# Nanobody variants against plant ribosomal protein uL14c

An arginine flanked by valines marks this site on uL14c, a protein of the large subunit of the chloroplast ribosome. Largely hydrophobic β-strands lie to one side of it and a polar loop to the other. All structures and binding outcomes below came from computation, and none from experiment.

Target sequence: MIQPQTHLNVADNSGARELMCIQIIGASNRRYAHIGDIIVAVIKEAVPNMPLERSEVVRAVIVRTRKELKRDNGMIIRYDDNAAVVIDQEGNPKGTRIFGAIPRELRQFNFTKIVSLAPEVL

Starting nanobody (VHH) sequence: EVQLVESGGGVVQPGGSLRLSCAASGLDSRYFIQAWYRQAAGIERELIASISIYGKIKYVDSVKGRFTISRDNSENTMYLQMNSLRAEDTGLYYCAYAVYDPRDPDYWGQGTLVTVSS

Here is the predicted structure of the unmutated complex.
């Protein structure tokens, strides 16, 4: 379950390595973020000498969760981590590469650029 | 849920002063750029003042020297002190919070009406 204070891996080459969730953007009264949700997060770890720095606040989209994802056909998908991709104000990835597998549902949520950069879409 | 609630609007004579407040709940103000907008009748909302996360303040020229933005993040509250008010300052005043750019806010208040009448 992803909520404020949850730490996430960064699944891109933006320069951020670890995020902490601060706020879930979207519908009121949501306690947990799911795949495709946008969060406000603070960078907890970053690659040296890159534009993104520790303590900087960013938007990110959830691309993997340890929580099971149940599809309409009865398929269940789980990931080994909680991960996010750092995005700009238009929803485009700040990095140029995506690491690891991400769910095809992200295309339905209008993150088509992110899906196009991913090595594996499940 | 995130709410931004403005208060302090009212009717004031030209040359007068008002202090607007924006109370935020459901978020931590420290992580956001904070801004004031205004909207006169028939015109698009206009960004008039902002404070960055690190405290950098910007104003549009039409309010510079007359309006002062400030905040108290421990109270989750932002303020706009408006002095030397003019008829053209009449409008709805909105607070807004943004992650990247105060010109593209993530959250908006409902607005408080300021009327400057002679």
């Amino acid at each position: 379950m992803i909520q404020p204070q949850t730490h996430l891996n960064v699944a891109d080459n933006s320069g951020a390595r670890e995020l902490m969730c601060i706020q879930i953007i979207g519908a009121s009264n949501r306690r947990y973020a799911h795949i495709g949700d946008i969060i406000v997060a603070v960078i907890k770890e970053a690659v040296p000498n890159m534009p993104l720095e520790r303590s900087e606040v960013v938007r990110a989209v959830i691309v993997r969760t340890r929580k099971e994802l149940k599809r309409d056909n009865g398929m269940i998908i789980r990931y080994d981590d909680n991960a996010a991709v750092v995005i700009d104000q238009e929803g485009n990835p700040k990095g140029t590469r995506i690491f690891g597998a991400i769910p095809r549902e992200l295309r339905q949520f209008n993150f088509t650029k992110i899906v196009s950069l991913a090595p594996e879409v499940l | 849920e995130v709410q931004l609630v403005e208060s302090g609007g009212g009717v004031v004579q030209p040359g007068g002063s008002l202090r607007l407040s924006c109370a935020a709940s459901g978020l931590d103000s420290r992580y956001f750029i904070q801004a004031w907008y205004r909207q006169a009748a028939g015109i698009e909302r206009e960004l008039i003042a902002s404070i960055s996360i690190y405290g950098k303040i910007k104003y549009v020229d039409s309010v510079k020297g007359r309006f002062t933005i400030s905040r108290d993040n421990s109270e989750n509250t932002m303020y706009l002190q408006m002095n030397s008010l003019r008829a053209e300052d009449t409008g709805l005043y909105y607070c807004a919070y943004a992650v990247y750019d105060p010109r593209d806010p993530d959250y908006w208040g409902q607005g408080t009406l300021v009327t400057v009448s002679s």

Residues were numbered sequentially along each chain, without an antibody numbering scheme. At the start, binder Y31 and F32 (CDR1) and I53 (CDR2) lay on the target's strands, while CDR3 met target R59 and the neighbouring loop. Each design was made from, and compared with, the best one so far, called the reference.

## 1. V99→D/Y100→E

In CDR3, V99 had rested on target V40, V58 and R59. Binder Y100 had contacted target V58, R59, D88, Q89 and K94 and hydrogen-bonded to the backbone of R59 and I87. With both made acidic, predicted affinity decreased sharply, and no reliable pose emerged. Burying carboxylates against valines was probably costly despite the nearby arginine, although the two effects were not separated.

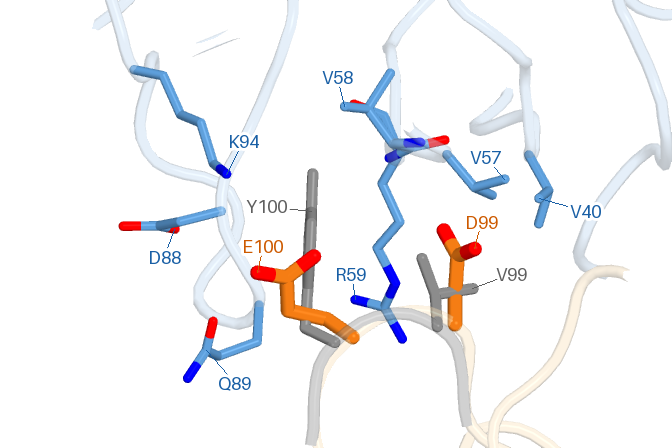
V99→D/Y100→E overlaid on the reference pose near target V40, V58 and R59, with old side chains gray, new ones orange and target residues blue. Dashes in these pictures mark polar contacts in a single prediction; the discussion ignores those that don't recur across predictions.

## 2. Y100→F

This substitution kept the ring that lay against target V58 and R59 but removed its hydroxyl. It was predicted to impair binding severely, and the nanobody could not be placed with confidence. The hydroxyl probably supplied the hydrogen bonds to the target backbone, which phenylalanine cannot replace.

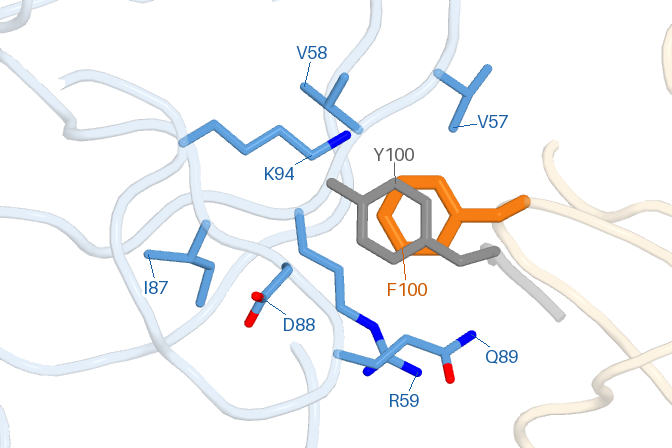
Y100→F beside target V58, R59, I87 and K94.

## 3. L27→N

L27 in CDR1 had only grazed target Q23. With asparagine there, the modelled interface deteriorated greatly, leaving no dependable pose. So slight a contact did not explain the loss; a hydrophobic residue may have been needed to support the shape of CDR1.

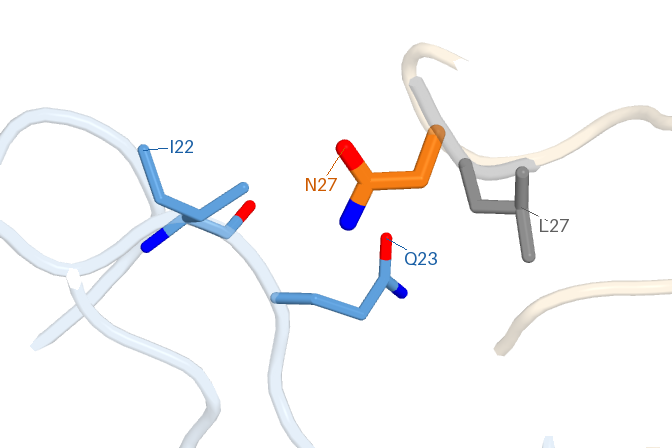
L27→N overlaid on the reference pose near target I22 and Q23.

## 4. G26→H/D104→R

G26 in CDR1 had made a backbone hydrogen bond with target Q23, and D104 in CDR3 had brushed target Q89. Predicted affinity increased, and this design became the reference.

H26 kept the backbone bond. R104 lay against target Q89, made a backbone hydrogen bond with it and formed a salt bridge with E90. Binder E1 also gained a backbone hydrogen bond with target N29. Reversing the charge beside target E90 was the likeliest benefit, but neither substitution was tested alone.

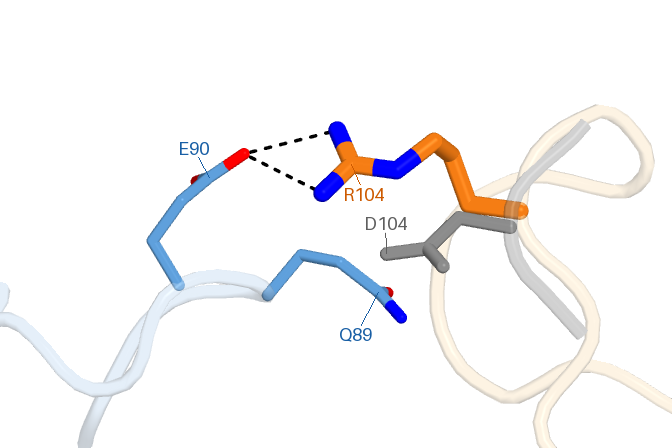
D104→R beside target Q89 and E90.

## 5. H26→G/Y100→F

H26 had been hydrogen-bonded to target Q23, and Y100 to the backbone of target R59 and I87. The double substitution was predicted to destabilize the complex greatly and gave no credible pose. Since Y100→F had sufficed for such a loss in design 2, little could be inferred about glycine.

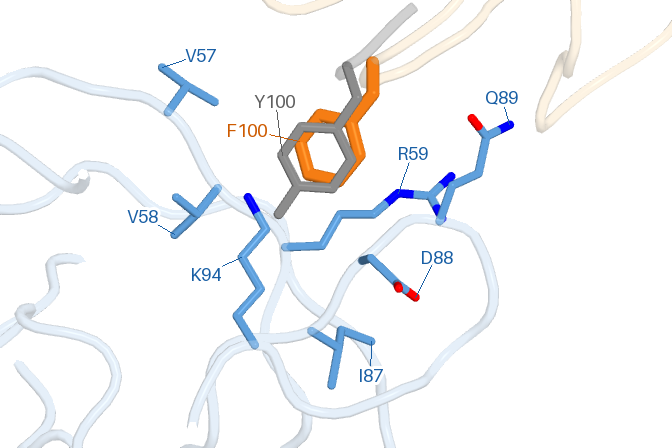
Y100→F among target V58, R59, I87 and Q89.

## 6. D106→L

D106 in CDR3 had formed a salt bridge with target R59. On its replacement by leucine the modelled interface improved, and the substitution was carried forward.

L106 settled against target I25. Elsewhere, binder Y31 gained contact with target V42, and binder E1 lost its bond to target N29. Exposed salt bridges often contribute little because water competes for both charges, so covering the isoleucine was plausibly worth more.

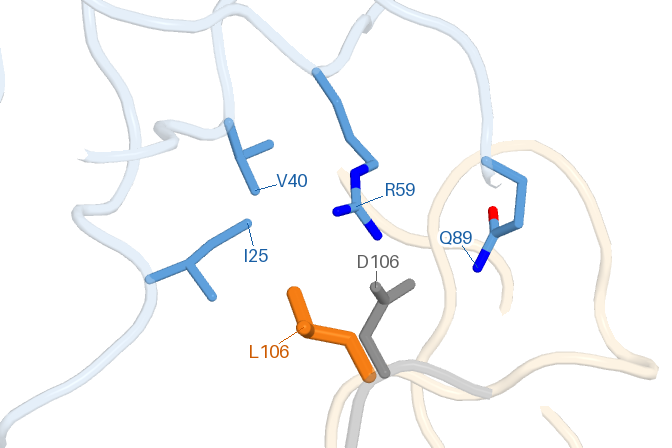
D106→L near target I25, V40 and R59.

## 7. Y100→F

The tyrosine bonded to the backbone of target R59 and I87 was replaced in the reference carrying H26, R104 and L106. By the model, this design was far less likely to bind, and its placement was uncertain. The added CDR3 contacts apparently could not compensate for the hydroxyl.

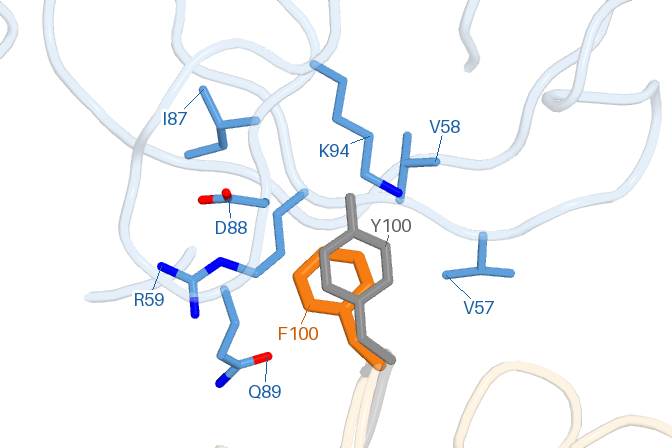
Y100→F overlaid on the reference pose near target R59, I87 and D88.

## 8. H26→G/L27→F/Y54→K

In the current reference, H26 and L27 only skimmed target Q23, and Y54 in CDR2 lightly touched target S55 and E56. Together, the substitutions were predicted to improve binding, and all three were retained.

G26 restored the backbone hydrogen bond with target Q23, F27 remained in marginal contact with it, and K54 found no lasting partner. Glycine's flexibility and a larger hydrophobic neighbour may have seated CDR1 better, but no single substitution could be credited.

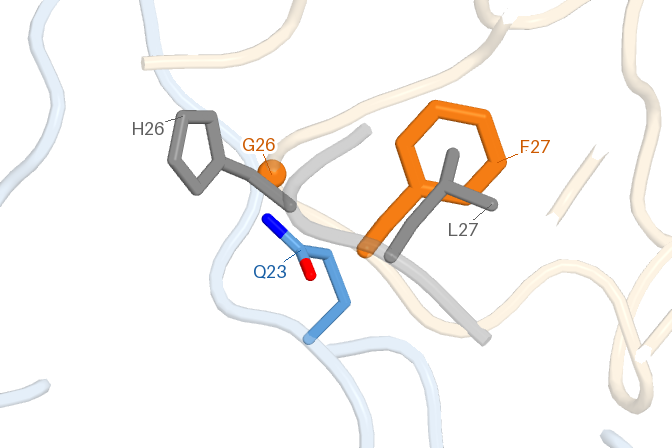
H26→G/L27→F beside target Q23.

## 9. Y107→N

Y107, at the end of CDR3, had made glancing contact with target Q23 and I24. Predicted affinity decreased steeply with asparagine. N107 still brushed target Q23, and the small change in contacts did not account for the result. The ring may have braced the nanobody's own loops.

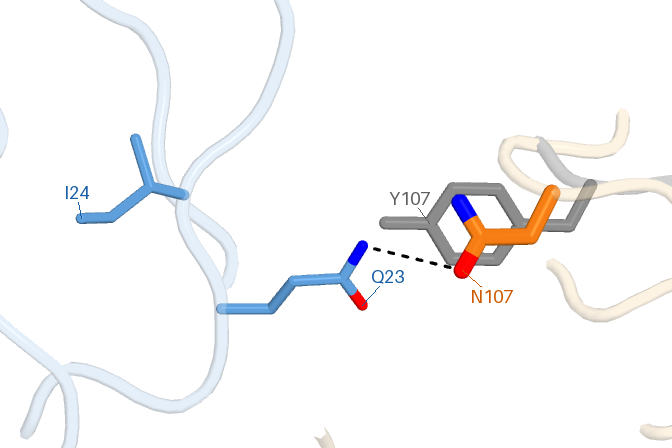
Y107→N near target Q23 and I24.

## 10. Y31→P/R104→L

Y31 in CDR1 had covered target I22, V42 and V57, while R104 had engaged target Q89 and E90. The modelled interface deteriorated severely, with no trustworthy pose. Proline could have distorted CDR1 and left the hydrophobic patch uncovered, and leucine could not form a salt bridge. Either or both may have been responsible.

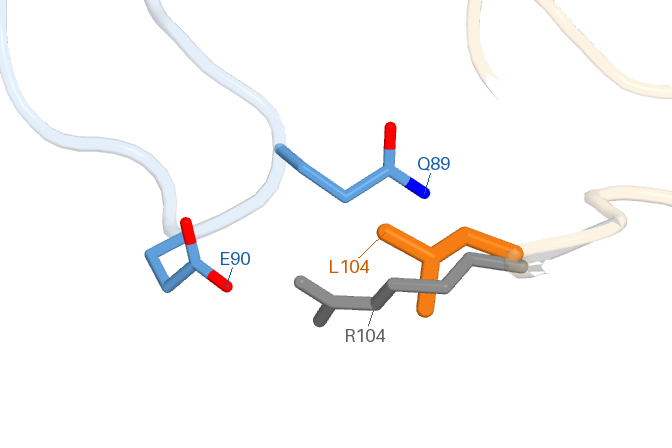
R104→L overlaid on the reference pose beside target Q89 and E90.

## 11. Y31→I

Here only the ring lying across target I22, V42 and V57 was exchanged, for a branched aliphatic side chain. The change was predicted to destabilize the complex strongly, and no pose was well defined. Hydrophobicity alone seemed insufficient: isoleucine probably lacked the reach and flat face to span this patch.

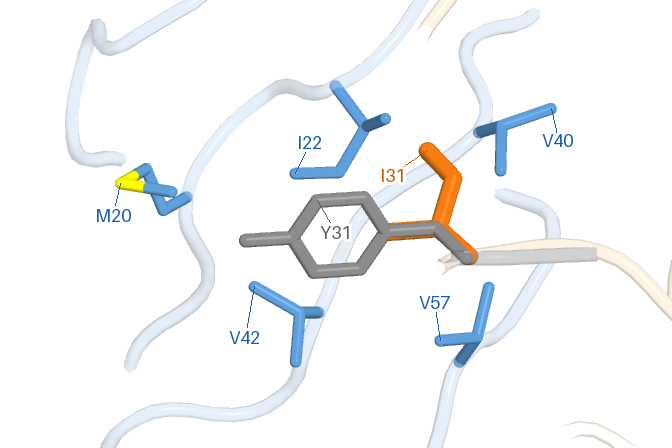
Y31→I overlaid on the reference pose near target I22, V42 and V57.

## 12. L106→W

L106 had rested on target I25. Tryptophan made the nanobody much less likely to bind, by the model, and no convincing complex formed. Because both aspartate and leucine had been accommodated here, the indole was probably too bulky.

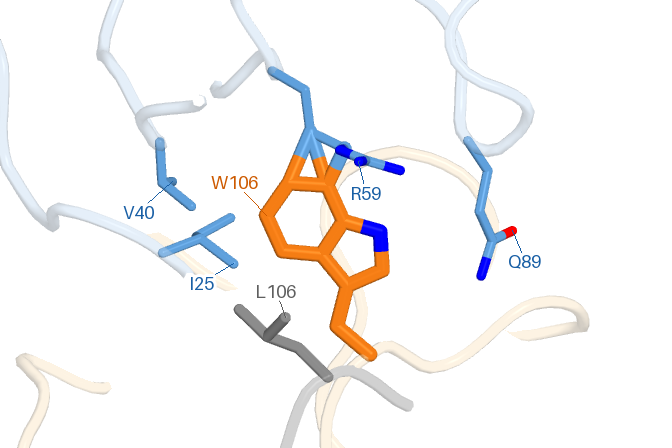
L106→W near target I25, V40, R59 and Q89.

## 13. Y100→W

Y100 had sat between target V58 and R59 and the stretch containing I87, D88, Q89 and K94. With the larger aromatic residue, predicted affinity decreased greatly and the pose was unresolved. Tryptophan can donate a hydrogen bond, but its shape probably prevented it from reproducing tyrosine's bonds to the target backbone.

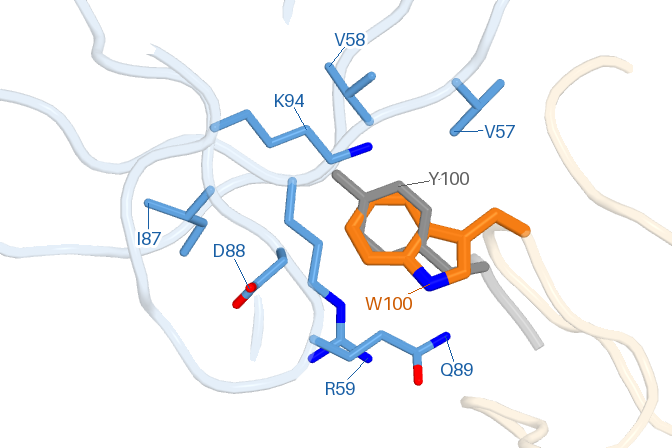
Y100→W among target V58, R59, I87 and K94.

## 14. G26→A/Y100→I/R104→K

G26 had bonded to target Q23, Y100 to the backbone of target R59 and I87, and R104 to target Q89 and E90. The combination was predicted to impair binding heavily and yielded no reliable placement. Lysine preserved the charge and alanine added only a methyl group, so losing both ring and hydroxyl at position 100 was the most plausible cause, though it was not isolated.

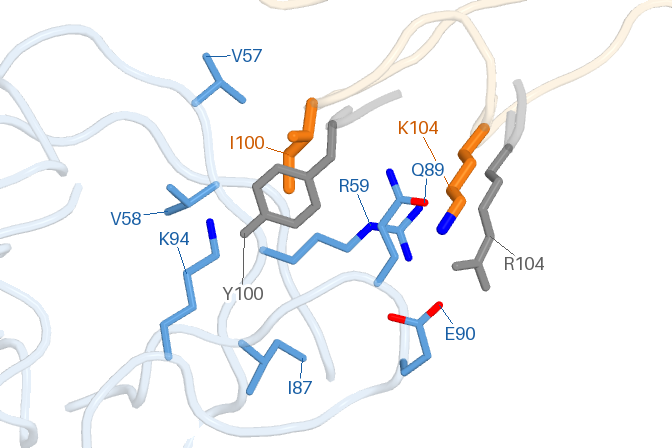
Y100→I/R104→K near target R59, I87, Q89 and E90.

## 15. F27→H/Y100→Q/R104→L

F27 had grazed target Q23, Y100 had nestled against target R59 and I87, and R104 had paired with target E90. A large deterioration of the modelled interface followed.

H27 still grazed target Q23. Q100 touched the tyrosine's former neighbours only loosely, without the backbone bonds, and L104 lay on target Q89 without the salt bridge. Both CDR3 losses probably contributed, and a more polar residue at position 27 may have added to them.

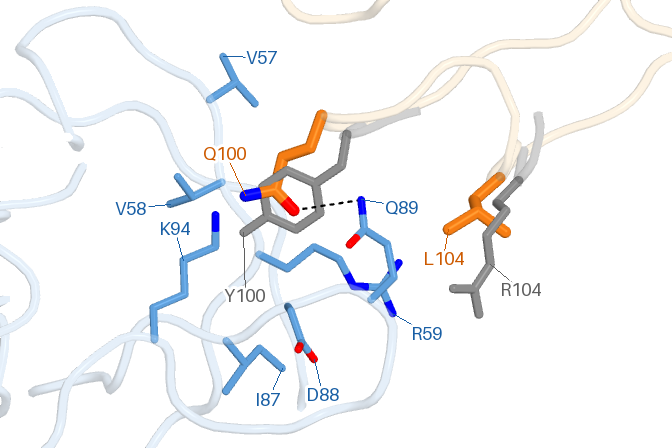
Y100→Q/R104→L near target V58, R59, I87 and Q89.

## 16. Y100→F

Y100, still hydrogen-bonded to the backbone of target R59 and I87, was changed to phenylalanine in the design 8 background. Predicted affinity again decreased sharply, and no pose could be trusted. The dependence on the hydroxyl thus appeared to persist whatever had been gained elsewhere.

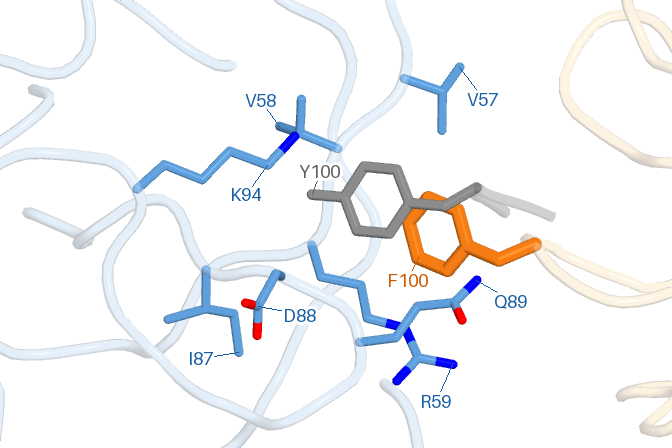
Y100→F beside target R59, I87, D88 and K94.

## What the predictions favored

Design 8 was the best overall, with a confidently modelled interface and far higher predicted affinity than the start. It carried L27→F/Y54→K/D104→R/D106→L, position 26 having returned to glycine.

Final sequence: EVQLVESGGGVVQPGGSLRLSCAASGFDSRYFIQAWYRQAAGIERELIASISIKGKIKYVDSVKGRFTISRDNSENTMYLQMNSLRAEDTGLYYCAYAVYDPRRPLYWGQGTLVTVSS

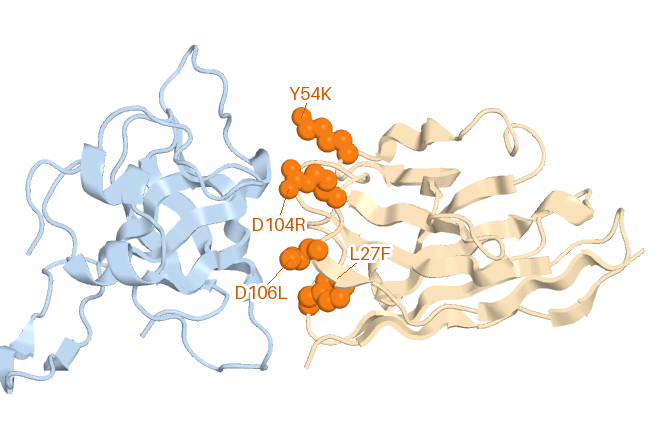
The final complex, with the target pale blue, the binder pale orange and the side chains that differ from the start as orange spheres.

The predictions most consistently favored tyrosine at binder position 100, with its ring against target V58 and R59 and its hydroxyl available to the backbone of R59 and I87. They also favored hydrophobic cover for the strands: an aromatic residue at position 31 over target I22, V42 and V57, and a medium-sized aliphatic one at 106 on target I25. Binder F32, I53 and V99 completed this cover around target V40 and V57, although none was varied alone. At the edges, the best design paired R104 with target E90 and the G26 backbone with target Q23.

The predictions disfavored every design that replaced Y100, even with another aromatic residue, as well as an acidic pair at 99 and 100, isoleucine at 31 and tryptophan at 106. They also argued against asparagine at 27 or 107, where large hydrophobic or aromatic side chains seemed to matter despite scarcely meeting the target.